Target, a DUF4387 family protein from Micromonosporaceae: MSDIRSDCSTFRTRNAGAFLVSADMVFNTEEAYLKWRDSGVVNAEAIAELLRVDPATVQVIDYPSANAIKVTMPRRTVAGGPDDTDLDSAAQFVPLLSLRLP

Starting design, a 93-residue minibinder: QNSDIYVKIFLIADDIADEYVDRFFRRKSGSSSSSSPFGGFDIEKYLKLLKKVEKELEKFIEEYVEENDIDDFDEEELKEVFQEFISDILKKV

Predicted complex (target, then binder):
Amino acid sequence: MSDIRSDCSTFRTRNAGAFLVSADMVFNTEEAYLKWRDSGVVNAEAIAELLRVDPATVQVIDYPSANAIKVTMPRRTVAGGPDDTDLDSAAQFVPLLSLRLP
Amino acid sequence: QNSDIYVKIFLIADDIADEYVDRFFRRKSGSSSSSSPFGGFDIEKYLKLLKKVEKELEKFIEEYVEENDIDDFDEEELKEVFQEFISDILKKV
């Protein structure tokens, strides 16, 4: 019934150093955080399948004190190259925007 | 406890953690004398250290927010506090 963006007060993507990209999802409420955390669709294996990457290279970190989940994975392009922009990190995470729960 | 100010503080500290862990691994890679941008990079080791730093940082922020008046925080002072904390974690690795 809800998508992940509607349950987040912040959905931020960025370059995480030279080799990684990250997405921060800060949920509106503790209830929303627990719903998504416990859903089975926000974990390294599920996200790796969605994004078509190796699950061993995806890390999902819980921040219960902030009602947040962070996803970190390798960049497709090396930082400092001619194509290095914040848009590269956003593009890699676009499939996350389609996550929904009943 | 999940106020707009708390979230801003968390995101600032998280940005610093990403930067400092990256610098830490790049220095280790550079000591191998490789000029390759991907030479010696161990993604699994990188992610393990990042997770350790992030979990310690979460505890530190929670304590910091409880012990300090953050209603009108100075972003530059806050950055210095978190930079020092994260640097101390990395010295122990």
């Amino acid at each position: 019934m809800s998508d992940i963006r509607s349950d987040c007060s912040t959905f931020r993507t960025r370059n995480a150093g030279a080799f990684l990209v990250s997405a921060d999802m800060v949920f509106n409420t503790e209830e929303a955080y627990l719903k998504w955390r416990d859903s089975g669709v926000v974990n390294a294996e599920a996200i790796a399948e969605l994004l078509r990457v190796d699950p061993a290279t995806v890390q999902v970190i819980d921040y219960p004190s902030a009602n947040a989940i962070k996803v970190t994975m390798p960049r497709r392009t090396v930082a400092g190259g001619p194509d290095d922009t914040d848009l590269d990190s956003a593009a890699q995470f676009v499939p996350l925007l389609s996550l929904r729960l009943p | 406890q999940n106020s707009d100010i708390y979230v801003k503080i968390f995101l600032i500290a998280d940005d610093i953690a990403d930067e400092y862990v990256d610098r830490f691994f790049r220095r280790k890679s550079g000591s191998s004398s490789s000029s390759s941008p991907f030479g010696g990079f161990d993604i699994e080791k990188y992610l393990k250290l990042l997770k350790k730093v992030e979990k310690e940082l979460e505890k530190f922020i929670e304590e910091y927010v409880e012990e300090n008046d953050i209603d009108d925080f100075d972003e530059e002072e806050l950055k210095e506090v978190f930079q020092e904390f994260i640097s101390d974690i990395l010295k122990k690795v």

The site lay mainly on the target's strands, where charged R12, R14, D24 and K70 accompanied L20, V26, I61 and Y63, and extended to the loops around F19 and S65. The binder met it with helix 1, helix 2 and the loop between them. All structures and binding effects described here were computed, not measured. Each step changed the incumbent, the best binder up to that point.

The I43V variant's predicted affinity stayed level with that of the starting design. Valine, a carbon shorter than isoleucine, still packed from helix 2 against target T57 and P74, so the extra carbon appeared dispensable. The change was not kept.

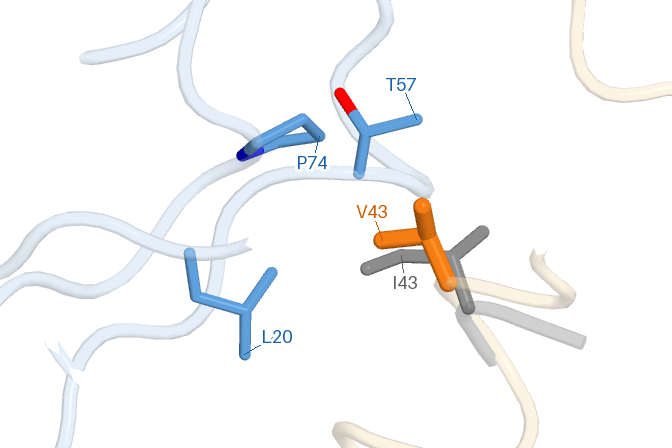
I43V near target L20, T57 and P74, with the old side chain in gray, the new one in orange and target residues in blue. These views use one predicted model apiece and draw its polar contacts as dashes; a bond that most other predictions lack is treated as absent in the text.

E54H with E62K, both in helix 2, was a predicted gain for binding, and the pair entered the incumbent. Glutamate 54 had packed on target I61 and Y63, hydrogen-bonded to Y63 and formed a salt bridge with K70. Histidine kept the I61 and Y63 contacts and packed against K70 instead, plausibly because its ring offered a flat surface as well as polar atoms. Binder position 62 only grazed target S65 with either charge, but its share of the gain could not be separated.

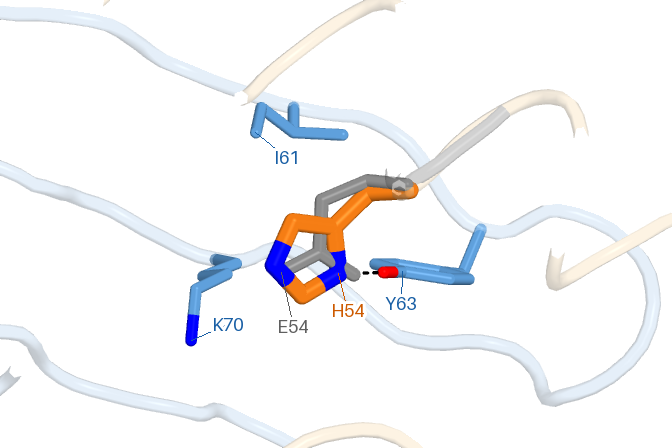
E54H beside target I61, Y63 and K70.

The binder with E58D was predicted to outbind the incumbent and replaced it. The shorter acid in helix 2 retained hydrogen bonds to target S65 and its backbone, stayed against Y63, and packed on P64 in place of S65. Binder F10 gained contact with target D24 and V26, while binder N2 and Y6 lost hydrogen bonds. Aspartate may have let the helices settle more favorably.

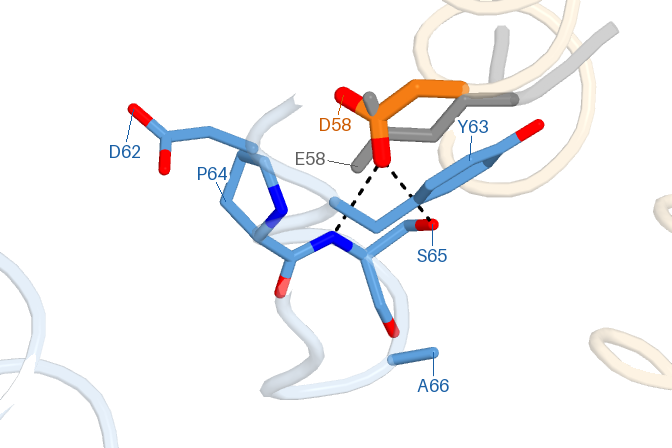
E58D beside target D62, Y63, P64, S65 and A66.

With H54W, the binder was predicted to hold the target far more loosely, and histidine stayed. Tryptophan still lay against target I61 and Y63 but lost the Y63 hydrogen bond and the K70 packing. Contacts from binder F10, L47 and L50 also lapsed, suggesting that the larger ring disturbed the fit nearby.

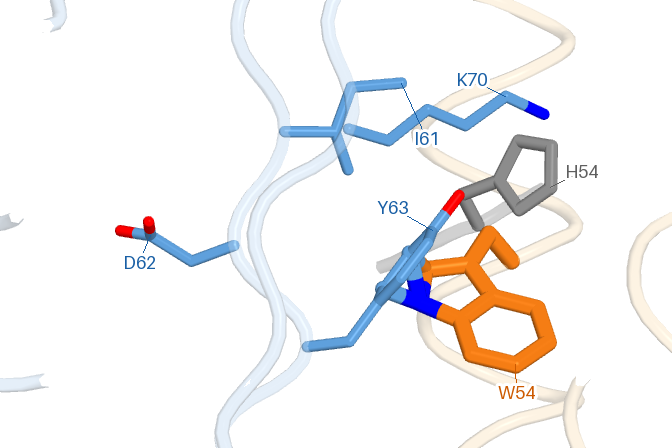
H54W beside target I61, D62, Y63 and K70.

When D14S, Y46Q and K51R were introduced together, predicted affinity rose, and this variant became the incumbent. In helix 1, aspartate 14 had formed salt bridges with target R12, R14 and K70 but sat close to the like-charged D24. Serine removed that likely repulsion and hydrogen-bonded to K70. In helix 2, glutamine 46 kept tyrosine's contact with target L20 but not F19, and arginine 51 stayed against Q59, with a hydrogen bond to the V60 backbone replacing the one to Q59. No single change could be credited.

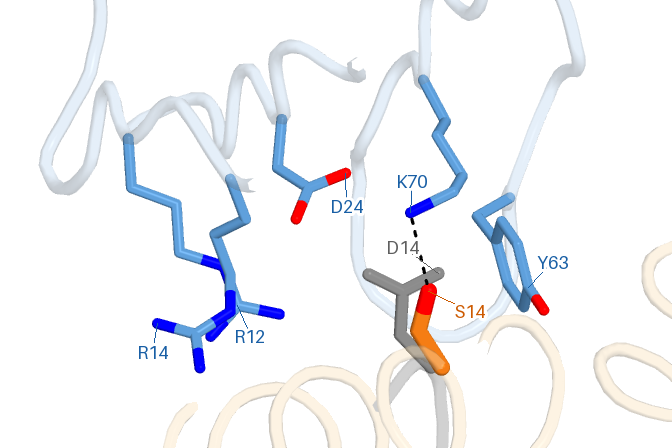
D14S among target R12, R14, D24, Y63 and K70.

The H54L variant's computed affinity sank below the incumbent's, so it was dropped. Leucine packed on target I61 and K70 but no longer on Y63, to which it held only a backbone hydrogen bond. Together with the tryptophan result, this suggested that the position needed a compact polar side chain more than hydrophobic bulk.

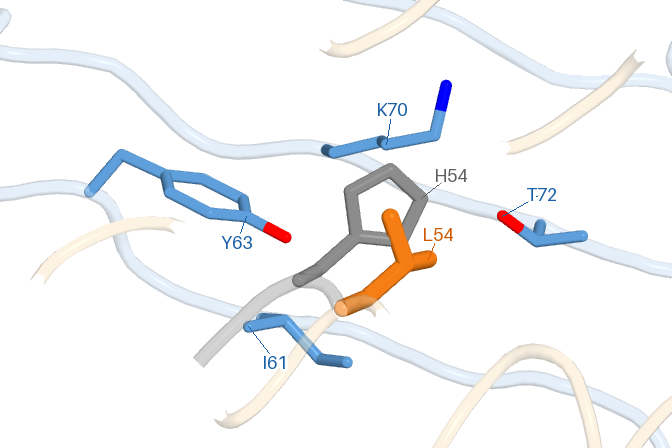
H54L beside target I61, Y63, K70 and T72.

D22E with F25M made no appreciable difference to predicted binding and was not retained. At position 22 in helix 1, glutamate kept the contact with target G17 but lost aspartate's hydrogen bond to the A18 backbone, apparently at little cost. Neither residue at binder position 25 touched the target consistently.

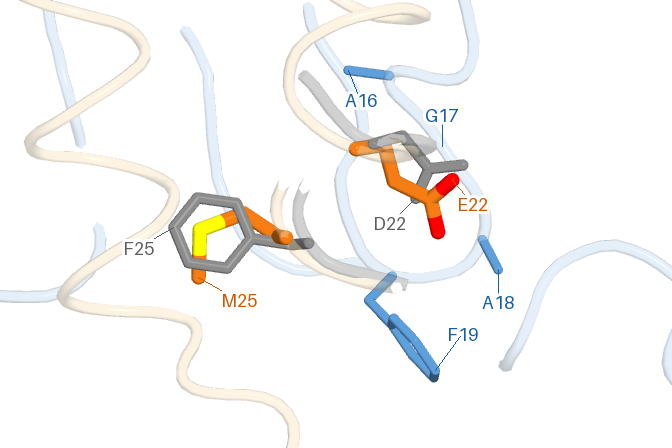
D22E and F25M, with target A16, G17, A18 and F19.

The binder with F10V, D15E and K48Q matched the incumbent in predicted affinity and did not displace it. In helix 1, valine kept target Y63 and A66 but lost phenylalanine's reach to D24, V26 and A68. Glutamate 15 packed on target R14 without aspartate's salt bridges to R12 and R14, and binder position 48 remained marginal. New contacts from binder N2 to target S65 and A66 may have offset the losses.

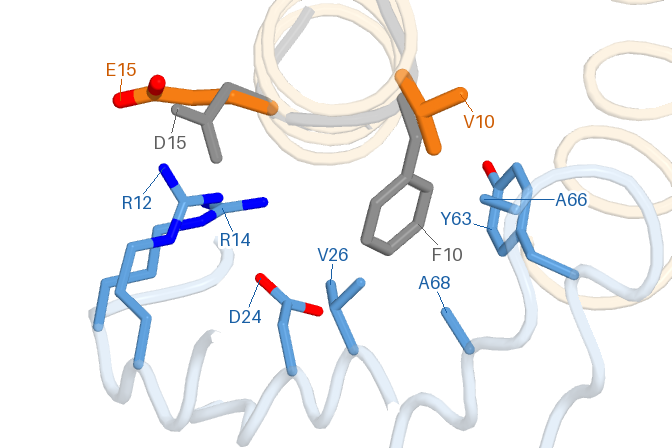
F10V and D15E, with target R12, R14, D24, V26, Y63, A66 and A68.

Once F10Y, L57H and I61Q were made, the binder was expected to bind far more weakly, and all were discarded. Tyrosine preserved phenylalanine's packing and added a hydrogen bond to target D24. In helix 2, position 57 still only brushed target Y63, while glutamine 61 gained a hydrogen bond to S65. Binder Y6 and L11 lost contacts, but the interface changes did not readily explain so large a drop.

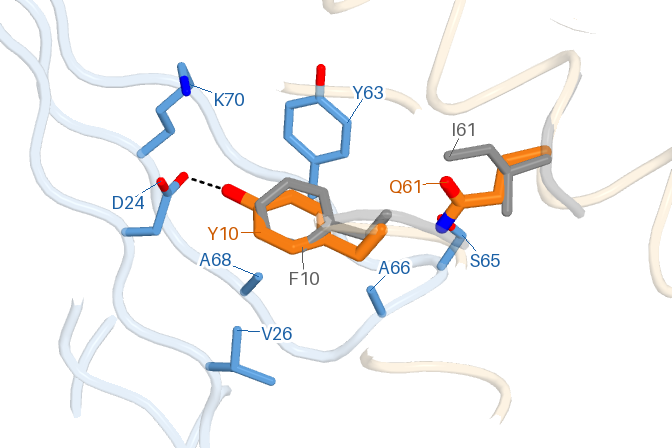
F10Y and I61Q, with target D24, V26, Y63, S65, A66, A68 and K70.

When F10Y was combined with L11F and D15P, predicted affinity held, leaving the incumbent in place. Tyrosine again hydrogen-bonded to target D24. Phenylalanine 11 lost leucine's backbone hydrogen bond to target R12 but extended its packing to T10, D24 and V26. Proline 15, which can strain a helix, touched target R14 but gave up the salt bridges. Gains and losses may have cancelled.

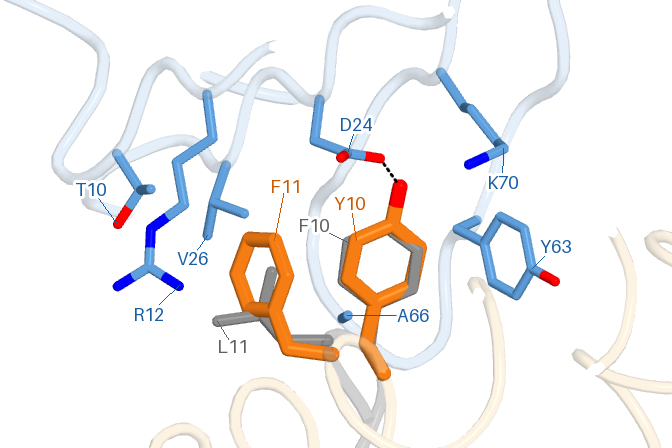
F10Y and L11F, with target T10, R12, D24, V26, Y63, A66 and K70.

The predicted affinity of the S14N and L47V variant fell below the incumbent's, and neither change was kept. Asparagine retained the hydrogen bond to target K70 and added one to D24, but neighboring binder L11 lost its hold on R12. In helix 2, the shorter valine kept target L20, T57 and Q59 yet lost T72 and the backbone hydrogen bond to Q59. Either change could have been responsible.

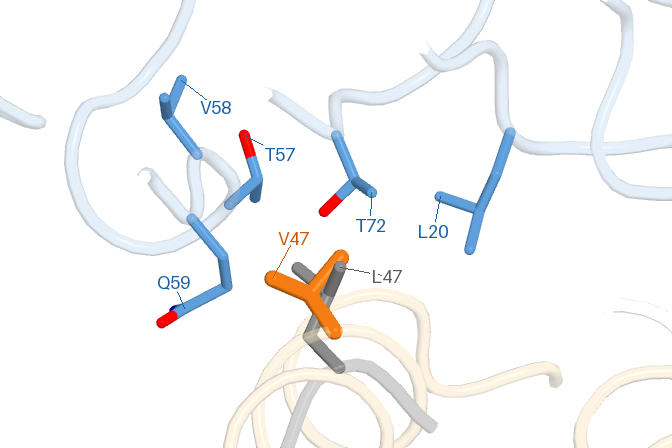
L47V beside target L20, T57, V58, Q59 and T72.

F10Y alone was neutral for predicted binding, and phenylalanine stayed. The packing was unchanged, and the added hydrogen bond to target D24 brought no evident benefit. This implicated L57H, I61Q or their combination with tyrosine in the earlier large loss, perhaps because polar residues had replaced hydrophobic ones that supported the binder's fold.

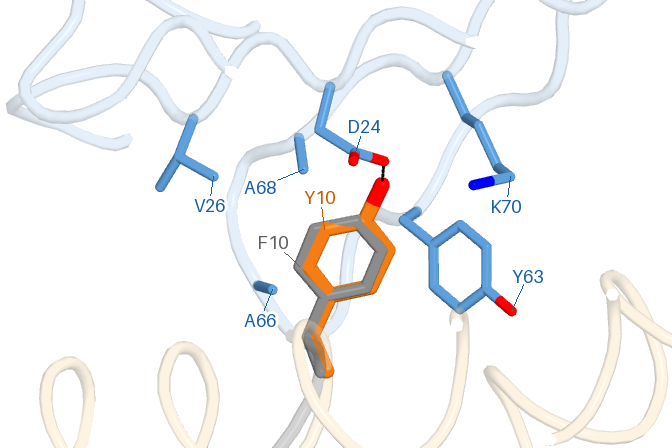
F10Y among target D24, V26, Y63, A66, A68 and K70.

The binder with D22Y was predicted to equal the incumbent and was not carried forward. Tyrosine exchanged the hydrogen bond to the target A18 backbone for packing along G17, A18 and F19. As with glutamate, this position seemed tolerant.

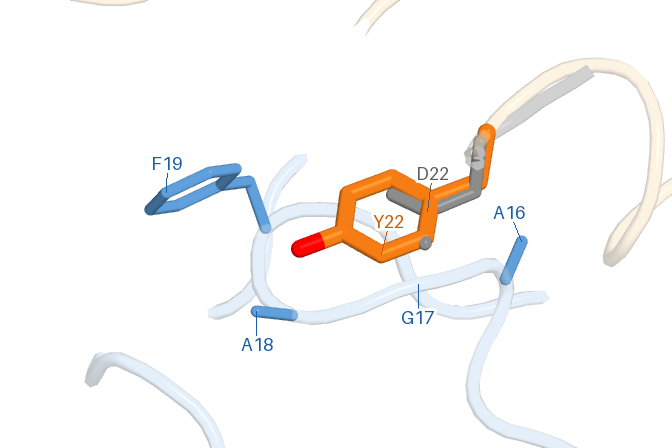
D22Y beside target A16, G17, A18 and F19.

With D18W in helix 1, modelled binding became far weaker, and aspartate was retained. Tryptophan kept target A16 and reached S22 and T72, but forfeited the salt bridge to K70. Binder D15 and D22 also lost contacts. The missing charge, the added bulk or both probably outweighed the extra packing.

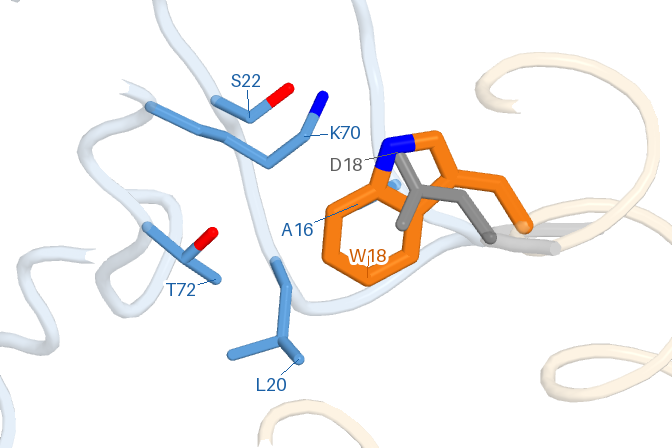
D18W among target A16, L20, S22, K70 and T72.

When S14Y, D15A and D18N were introduced, predicted affinity fell sharply, and the variant was rejected. It could not be placed reliably on the target, so its contacts were unknown. The changes removed the acids that had paired with target R12, R14 and K70 and put a large ring where serine had met K70, either of which could have undermined binding.

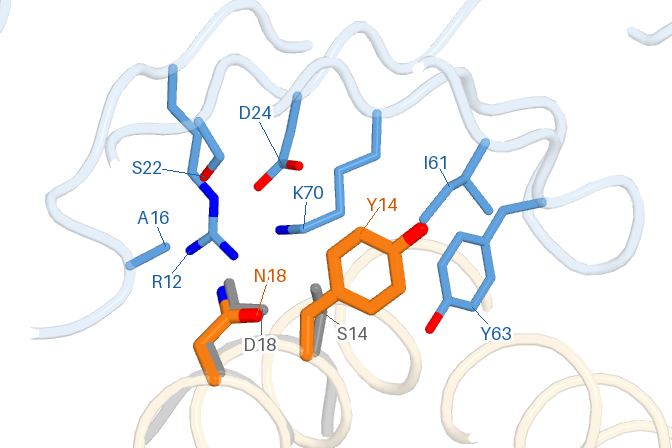
D18N and S14Y laid onto the earlier design's pose, with target R12, A16, S22, D24, I61, Y63 and K70.

The F38Y and L57Y variant's computed affinity dropped below the incumbent's, and it was set aside. In the binder's loop, tyrosine 38 kept target F19 but traded packing on V78 for a hydrogen bond to the R75 backbone. Tyrosine 57 packed on target Y63, which leucine had scarcely reached. Losing the nonpolar V78 contact or disturbing the binder around position 57 may have cost more than these contacts returned.

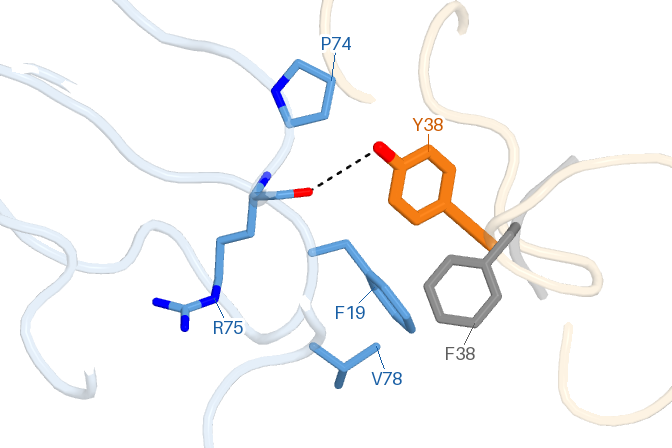
F38Y beside target F19, P74, R75 and V78.

S14Q with D58Y was a large predicted loss for binding and was not adopted. Glutamine left target K70 to pack against and hydrogen-bond with Y63. Tyrosine 58 preserved aspartate's contacts and added packing on target S65, so lost contacts there offered no explanation. The missing K70 bond or crowding around Y63 were possible causes.

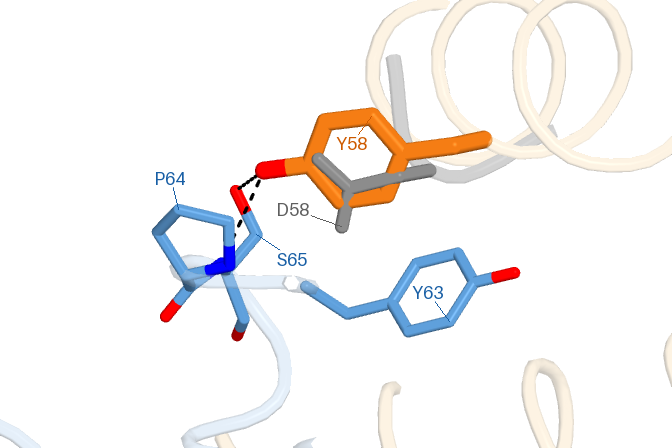
D58Y beside target Y63, P64 and S65.

The best design carried D14S, Y46Q, K51R, E54H, E58D and E62K. It had a confidently modelled interface and was predicted to bind far better than the start.

Final design: QNSDIYVKIFLIASDIADEYVDRFFRRKSGSSSSSSPFGGFDIEKQLKLLRKVHKELDKFIKEYVEENDIDDFDEEELKEVFQEFISDILKKV

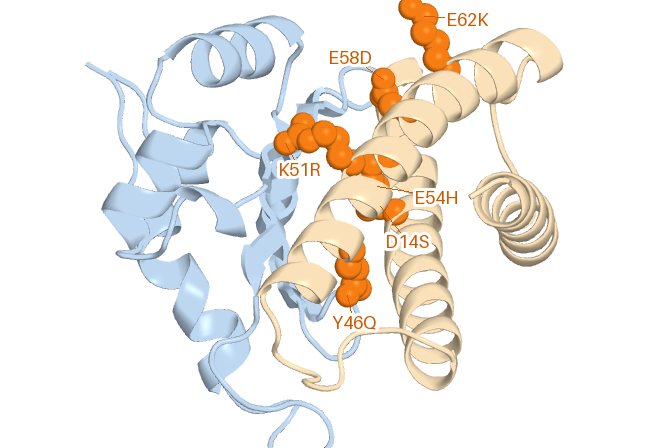
The final complex, with the target in pale blue, the binder in pale orange and side chains differing from the start as orange spheres.

Overall, the predictions favored a binder with compact polar residues around target Y63 and K70: histidine at 54, aspartate at 18 to pair with K70, and the shorter acid at 58 beside S65. Serine at 14 and arginine at 51 belonged to the best combination, although neither was tested alone. Nonpolar support came from binder F10 near target V26 and Y63, L47 against L20 and T72, and F38 against F19 and V78. Binder positions 10, 22 and 43 tolerated the substitutions tried, and the salt bridges from 15 could be lost without net cost in some combinations. The predictions argued against tryptophan at 18 or 54 and leucine at 54 and, less certainly, against enlarging 14, shortening 47, neutralizing 15 and 18 together, or replacing the binder's L57 and I61 with polar residues.